# Designing an antibody Fv against CheW

The target was the chemotaxis protein CheW from Actinomycetota.

Target sequence: MVSASRRKADLTVARVGQLHIGFRLEAVQEVLMGTSITPVPLADPGCAGLINVRGEIMSVVDLAARLDVEPQPEDGKPPSQVIVRTSRGLVAVTVDRVNDVVHAPAEAHEEVQAQTAEFFSGAYALAGRLVLVLDIDRVVWGNIRDAAA

Starting Fv, numbered sequentially along each chain: VH: EVQLQESGPSLVKPSQTLSLTCSVTGDSIDFGSWSWIRKFPGNKLEYMGYINLVGQISYHPSLKSRISITRDTSKNQYYLQLNSVTTEDTATYYCASRRRFVWGAGTTVTVSS VL: DIVLTQSPATLSVTPGDSVSLSCRASQSVSYYLHWYQQKSHESPRLLIKYVNYLQSGIPSRFSGSGSGTDFTLSINSVETEDFGMYFCQQGVSQPSTFGGGTKLEIK

Predicted starting complex, target first:
């Protein structure tokens, strides 16, 4: 066995467009559905606005916009917010739907292509689908400069 | 700066396959979504589909049975194939970067006997 | 399919006038609404993405507003370079769709 980096993971799995996104369970504070978002004019295209969660004001990141995928909302259902701990505090991440918590075994681990490693820290092949593990800090804080290209 | 350039035939006969290439410079097609859009005579725009960062495709439902979008990341190119064309497929075809919102110059394709 | 209805189809104005172009969606598109300008013999150019995010290099006389189903592109003090076609696009429901366009022309 030549791979020493294979490891199991506990993930909250969400759908964003056609993608299955894994949030490391230890980084997820909670999941909200149907939360009112206060828009912020002229905000970064990846920032959907602000929310107030029990007195905590935090930014809302539009993950579909950050990953450049078309969102696919479910009929009659609002999107979900995944409240995540980042190196700079709590942030809400908008996804189309949160599915379940998955305990991915080490043998399901797959390498992430170099270019996509900017946003994903790992991947798991589960039940015929690829779950891409989000690098939360890179997605939330790392891509401010993308607007200039 | 990102630039996209379409290439392919300007005339295709009915029932044949339309094949176009989009060459991209200034950005890598390994990230983001990369689209084909067409403009019909009369200024109607139709979003034909895209290929995303992991190679998954999304097609306009009316084209699903005859469209194919593929990519070659080593050439930084992506492709459109539209099978069984008719005169109603006559249009200007654009490739576009979805995340950059930048379009190629467009190539006019006429479908005629 | 989400239908985007742009009105008016043609808008004739004198340079210096201020104008508003409407885009209405058949169902909510949230903030996934973008505006393009297309001049004769050119490809479309993005003016505004996500309702109100003005693109680098686009004059500040352009602005966008709206949410959900009703959206507006505003041009304060139209200049001669602004004449051409304007399209809205929604990017939230497959298939992505465009409005039919508004032609801005000199009176």
């Amino acid at each position: 066995m030549v791979s020493a980096s294979r490891r199991k993971a506990d993930l909250t799995v969400a759908r964003v467009g056609q993608l299955h996104i894994g949030f490391r369970l230890e980084a997820v504070q909670e999941v909200l559905m149907g939360t009112s978002i206060t828009p912020v004019p002229l905000a970064d295209p990846g920032c959907a606005g602000l929310i107030n969660v029990r007195g905590e004001i935090m930014s809302v990141v539009d993950l579909a916009a950050r990953l450049d995928v078309e969102p696919q909302p479910e009929d009659g259902k609002p999107p979900s917010q995944v409240i995540v701990r980042t190196s700079r505090g709590l942030v809400a991440v908008t996804v189309d739907r949160v599915n379940d918590v998955v305990h991915a075994p080490a043998e399901a681990h797959e390498e992430v292509q170099a270019q996509t490693a900017e946003f994903f820290s790992g991947a798991y092949a589960l039940a015929g689908r690829l779950v891409l593990v989000l690098d939360i800090d890179r997605v939330v804080w790392g891509n401010i400069r993308d607007a200039a290209a | 700066e990102v630039q996209l350039q379409e290439s392919g035939p300007s005339l295709v006969k009915p029932s044949q396959t339309l094949s176009l290439t989009c060459s991209v410079t200034g950005d890598s097609i390994d990230f983001g979504s990369w689209s084909w859009i067409r403009k019909f005579p009369g200024n109607k725009l139709e979003y034909m589909g895209y290929i995303n960062l992991v190679g998954q495709i999304s097609y306009h439902p009316s084209l699903k049975s005859r469209i194919s979008i593929t990519r070659d990341t080593s050439k930084n190119q992506y492709y459109l194939q539209l099978n069984s064309v008719t005169t109603e497929d006559t249009a200007t075809y654009y490739c576009a970067s979805r995340r950059r919102f930048v379009w190629g110059a467009g190539t006019t394709v006429t479908v005629s006997s | 399919d989400i239908v985007l209805t742009q009105s008016p189809a043609t808008l004739s104005v004198t340079p210096g006038d201020s104008v508003s172009l409407s885009c209405r969606a058949s169902q909510s598109v949230s903030y996934y609404l973008h505006w393009y300008q297309q001049k004769s013999h050119e490809s479309p150019r993005l003016l505004i993405k996500y309702v109100n995010y003005l693109q680098s290099g686009i004059p500040s006389r352009f602005s966008g507003s709206g949410s959900g189903t009703d959206f507006t592109l505003s041009i304060n003090s139209v200049e001669t370079e602004d004449f051409g076609m304007y399209f809205c696009q929604q990017g939230v429901s497959q298939p992505s769709t465009f409005g039919g366009g508004t032609k801005l022309e000199i009176k």

Every structure and binding outcome here was computed, not measured.

## 1. Heavy-chain Y50S + light-chain V92D

Given Y50S + V92D, the model expected greatly diminished binding relative to the starting design, our baseline. Heavy-chain Y50, in CDR-H2, had rested against the target's E70, and light-chain V92, in CDR-L3, against its P71 and P73. The variant could not be placed with confidence, so we had no new contacts to read. Losing the ring, or putting a charge beside nonpolar prolines, may have been responsible.

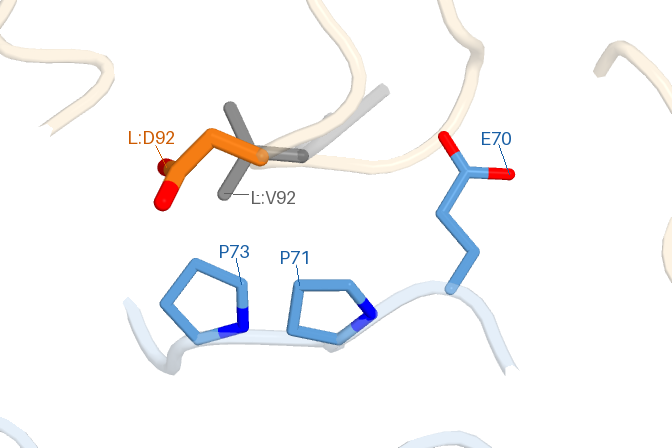
Light-chain V92D near target E70, P71 and P73, with the old side chain gray, the new one orange and target residues blue. Here and below, any dashes link polar atoms that lie close in one sampled model; a bond that most other predictions lack is treated as absent in the text.

## 2. Heavy-chain F31Y + light-chain S93Q

We would have expected the F31Y + S93Q variant to bind much more weakly than the baseline. Heavy-chain F31, in CDR-H1, had lain against the target's hydrophobic L67 and F119, while light-chain S93 only grazed E70. No reliable pose emerged. Perhaps the added hydroxyl or the longer glutamine fitted poorly, but we could not separate the two.

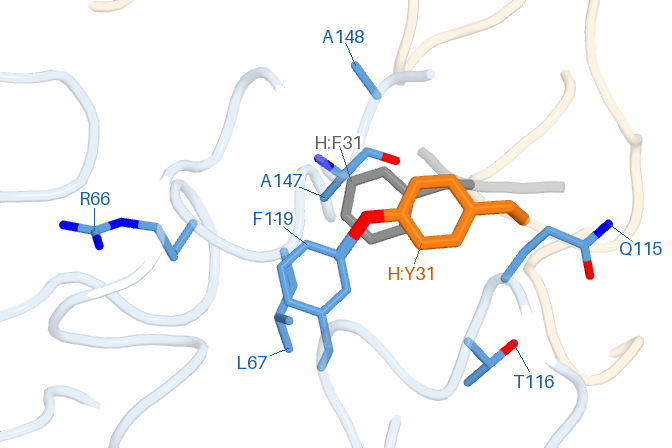
Heavy-chain F31Y, with target residues including L67, Q115 and F119.

## 3. Heavy-chain G32N + light-chain G91A

The binder bearing G32N + G91A fell far short of the baseline in predicted binding. Heavy-chain G32 had just brushed the target's D68, and light-chain G91 its E70 and P71. Such faint contacts did not explain why the model lost the pose. Glycine permits tight spacing and unusual backbone angles, which either loop may have needed.

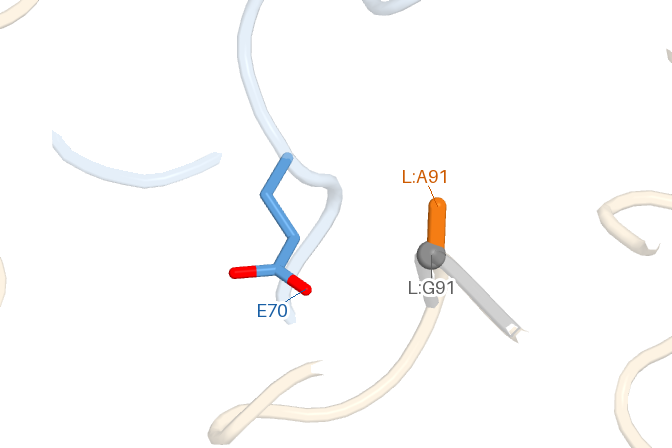
Light-chain G91A near target E70, with the variant laid onto the earlier design's pose.

## 4. Heavy-chain R98F + light-chain S93R

Given R98F + S93R, the model expected sharply diminished binding. Heavy-chain R98, in CDR-H3, had formed a salt bridge with the target's D68, hydrogen-bonded to its backbone and leaned on V69 and E70. Phenylalanine could supply neither the charge nor the hydrogen bond. The pose became uncertain, so a new arginine at light-chain 93, formerly at the edge of E70, was apparently no remedy.

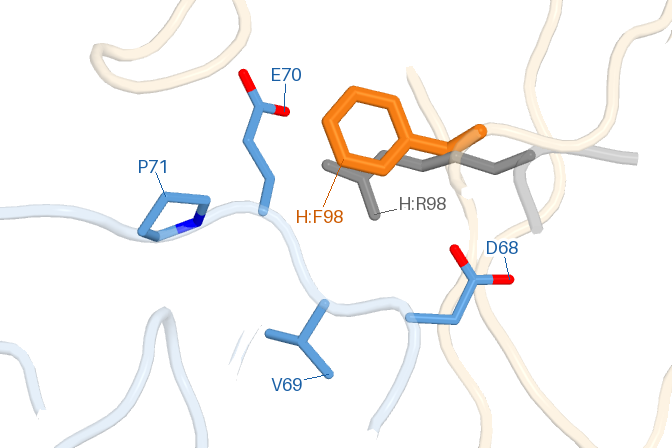
Heavy-chain R98F beside target D68, V69, E70 and P71.

## 5. Light-chain V92Y + S93T

We would have expected the V92Y + S93T variant to bind more tightly than the baseline. Where light-chain V92 had met the target's P71 and P73, tyrosine lay against P73. Light-chain T93 still skimmed E70 and now also P73. Aromatic rings stack well on proline, a plausible source of the gain, though neither mutation was tested alone.

Elsewhere, heavy-chain D30 gained a salt bridge with the target's R145, while heavy-chain F31 lost its packing on L67 and light-chain Y32 its packing on D62. This design became the baseline.

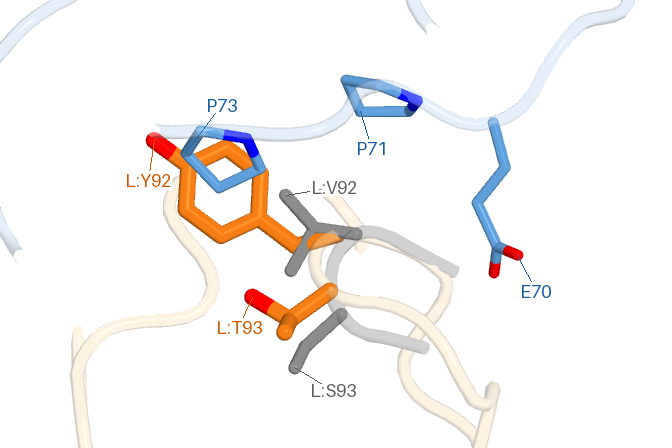
Light-chain V92Y + S93T beside target E70, P71 and P73.

## 6. Heavy-chain S33M + R98N

The binder bearing S33M + R98N was predicted to underperform the new baseline badly. Heavy-chain S33 and R98 had both hydrogen-bonded to the target's D68, with R98 adding its salt bridge. Methionine lacked the hydroxyl, and asparagine was short and neutral. The model found no convincing arrangement, perhaps because both mutations weakened the hold on the same acidic loop.

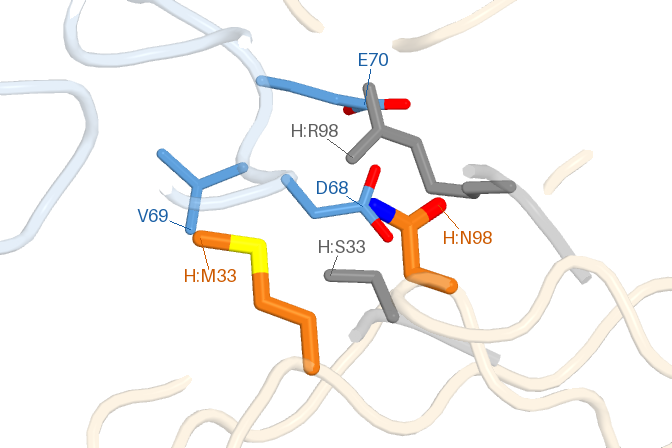
Heavy-chain S33M + R98N beside target D68, V69 and E70.

## 7. Light-chain Y31F + Y92L

Given Y31F + Y92L, the model expected much poorer binding. Light-chain Y31, in CDR-L1, had sat against the target's A48 and hydrogen-bonded to D62, both in strands. Phenylalanine kept the ring but dropped the hydroxyl, while leucine removed the light-chain ring that had met P73. Either loss could have left the complex without a dependable pose.

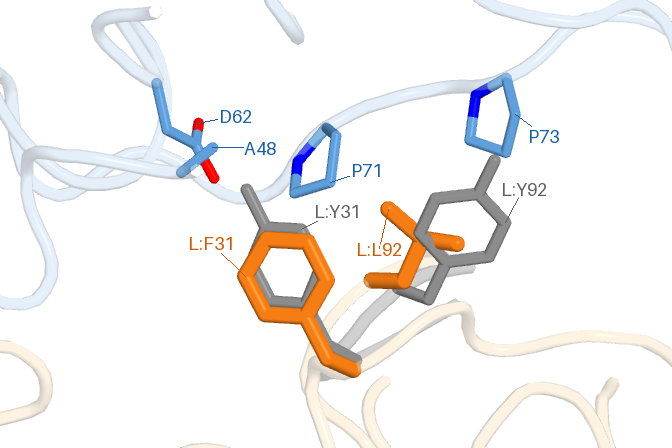
Light-chain Y31F + Y92L near target A48, D62, P71 and P73, with the variant laid onto the earlier design's pose.

## 8. Heavy-chain R98V + light-chain Y31N

We would have expected the R98V + Y31N variant to bind far more weakly than the baseline. Valine at heavy-chain 98 could not pair with the target's D68. Asparagine at light-chain 31 could donate a hydrogen bond, but probably lacked tyrosine's reach to D62. The binder's position was left unresolved.

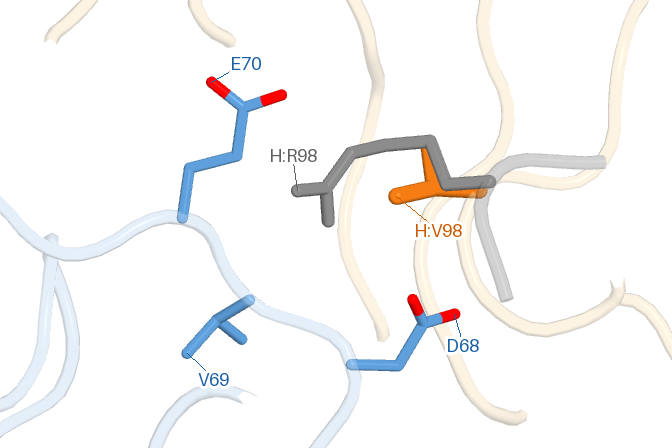
Heavy-chain R98V beside target D68, V69 and E70.

## 9. Heavy-chain D30Y + light-chain Y31T

The binder bearing D30Y + Y31T trailed the baseline by a wide margin in predicted binding, with no trustworthy pose. Heavy-chain D30 had touched the target's Q115 and paired with R145, a salt bridge that tyrosine could not make. Threonine at light-chain 31 offered a hydroxyl, but presumably too near the backbone to reach the target's D62.

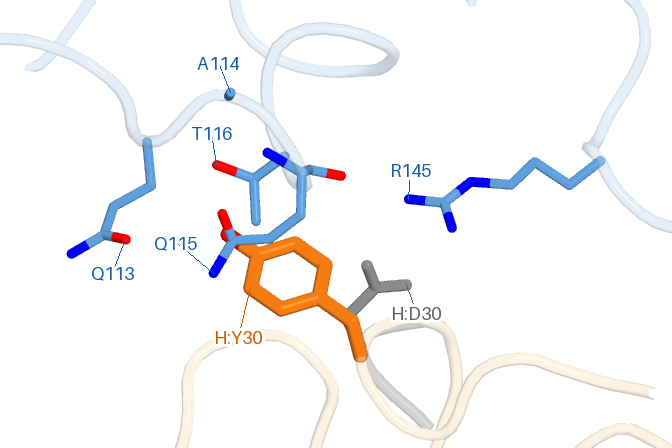
Heavy-chain D30Y near target Q115 and R145, with the variant laid onto the earlier design's pose.

## 10. Heavy-chain S58N + light-chain S96D

Given S58N + S96D, the model expected severely diminished binding. Both serines had been marginal contacts, heavy-chain S58 with the target's Q18 and light-chain S96 with its E70. Aspartate beside that glutamate suggested repulsion, but without a credible pose this remained a guess.

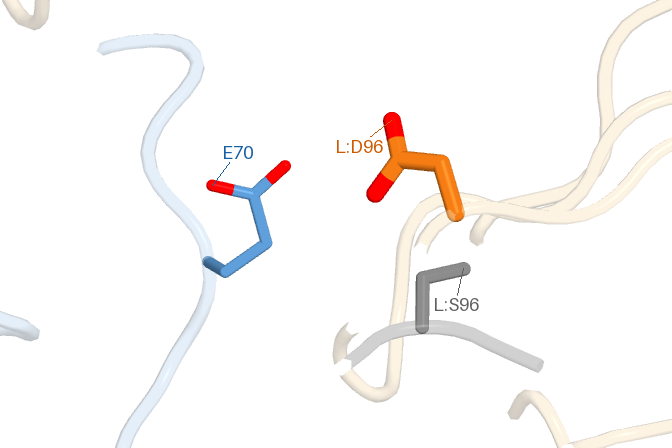
Light-chain S96D near target E70.

## 11. Heavy-chain S58T + R100Y

We would have expected the S58T + R100Y variant to bind more tightly than the baseline. In CDR-H2, heavy-chain T58 turned serine's glancing contact with the target's Q18 into a hydrogen bond, perhaps because its branched side chain oriented the hydroxyl. In CDR-H3, Y100 traded arginine's salt bridge with the target's D146 for packing against it. That bridge, then, seemed dispensable.

The neighbors shifted too. Heavy-chain D27 replaced D30 as the partner of the target's R145, and heavy-chain R98 gained a salt bridge with E70. Heavy-chain F31 left the target's F119 and I144 and picked up Q115. We could not credit either mutation alone, and both entered the baseline.

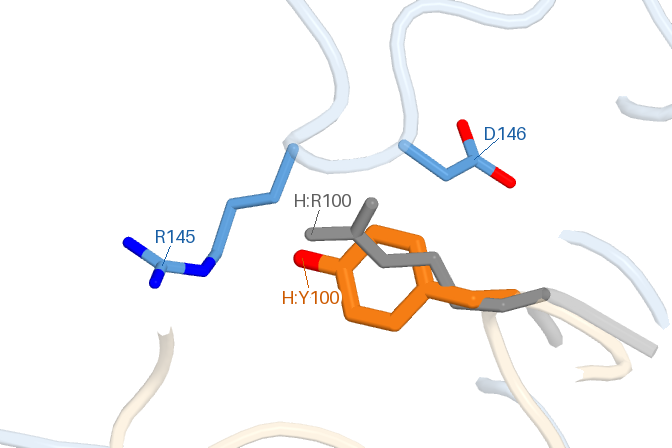
Heavy-chain R100Y beside target R145 and D146.

## 12. Heavy-chain F31Q + light-chain Y31V

The binder bearing F31Q + Y31V was predicted to fare far worse than the baseline and had no settled pose. Glutamine removed the heavy-chain ring that now lay against the target's Q115 and R145. Valine removed the light-chain hydrogen bond to D62. Earlier losses involving light-chain Y31 made it the likelier suspect.

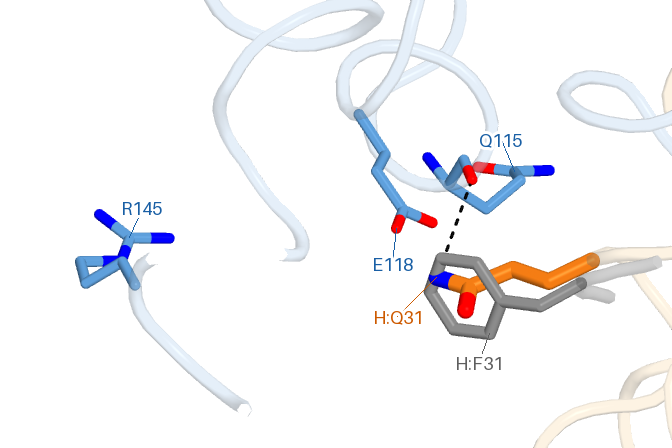
Heavy-chain F31Q near target Q115, E118 and R145.

## 13. Heavy-chain R98H + light-chain Y31Q

Given R98H + Y31Q, the model expected greatly reduced binding. Histidine, shorter and mostly neutral, was unlikely to keep heavy-chain R98's bonds to the target's E70 and the D68 backbone. Glutamine lacked the light-chain ring that had met A48. Again, the model could not position the binder reliably.

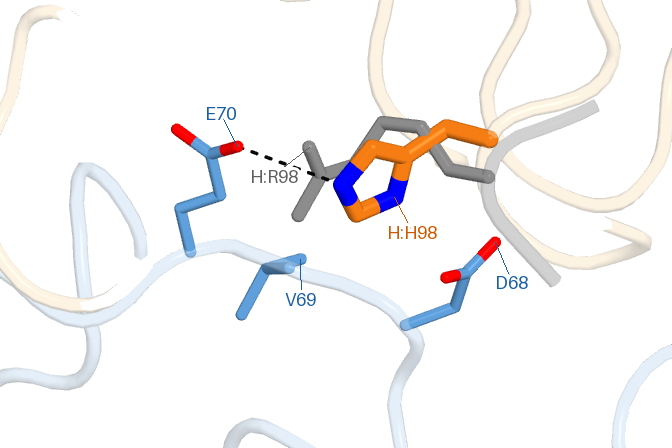
Heavy-chain R98H beside target D68, V69 and E70.

## 14. Heavy-chain F31R + I57T

We would have expected the F31R + I57T variant to bind more tightly than the baseline. Heavy-chain I57 had scarcely reached the target's Q18, whereas T57 hydrogen-bonded to it through the backbone. Heavy-chain Y50 and R98 also gained packing on the target's V69.

Heavy-chain R31, however, gave up phenylalanine's packing and put a positive charge near the target's R145, so its contacts did not explain the gain. The improvements around CDR-H2 may have outweighed that cost. Both mutations were kept.

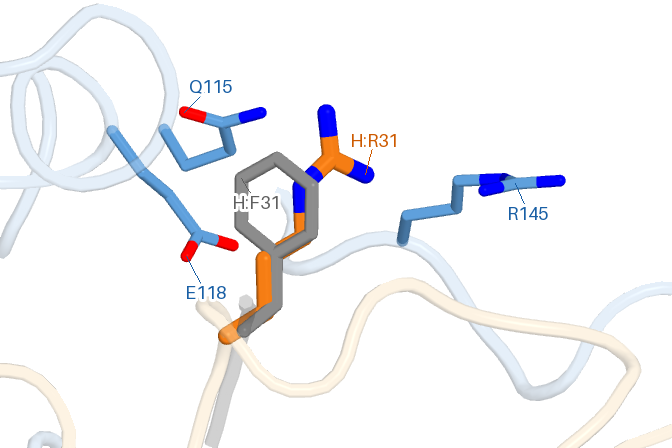
Heavy-chain F31R near target Q115, E118 and R145.

## What CheW wanted from a binder

That last design was the best overall, combining heavy-chain F31R + I57T + S58T + R100Y with light-chain V92Y + S93T. Its predicted binding was far better than at the start, though the modelled interface was only moderately confident.

Final sequence: VH: EVQLQESGPSLVKPSQTLSLTCSVTGDSIDRGSWSWIRKFPGNKLEYMGYINLVGQTTYHPSLKSRISITRDTSKNQYYLQLNSVTTEDTATYYCASRRYFVWGAGTTVTVSS VL: DIVLTQSPATLSVTPGDSVSLSCRASQSVSYYLHWYQQKSHESPRLLIKYVNYLQSGIPSRFSGSGSGTDFTLSINSVETEDFGMYFCQQGYTQPSTFGGGTKLEIK

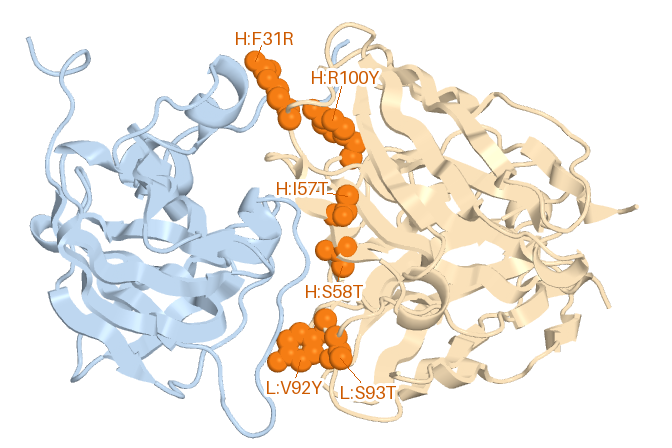
The whole final complex, with the target pale blue, the binder pale orange and side chains that differ from the start as orange spheres.

The predictions favored arginine and hydrogen-bond donors along the target's acidic D68–E70 loop, supplied by heavy-chain R98, R99, S33 and Y50. They favored light-chain tyrosines at 31 and 32 for the target's D62, at 92 for P71 and P73, and at 50 and 53 around P45. Threonines suited heavy-chain 57 and 58 beside the target's Q18, and tyrosine at heavy-chain 100 suited D146. Heavy-chain 31 did not require a ring.

The predictions argued most consistently against replacing heavy-chain R98 or light-chain Y31. They also cautioned against acids in CDR-L3 near the target's E70–P73 loop, and against enlarging the glycines at heavy-chain 32 and light-chain 91. Since mutations always came in pairs, each of these preferences remained an inference.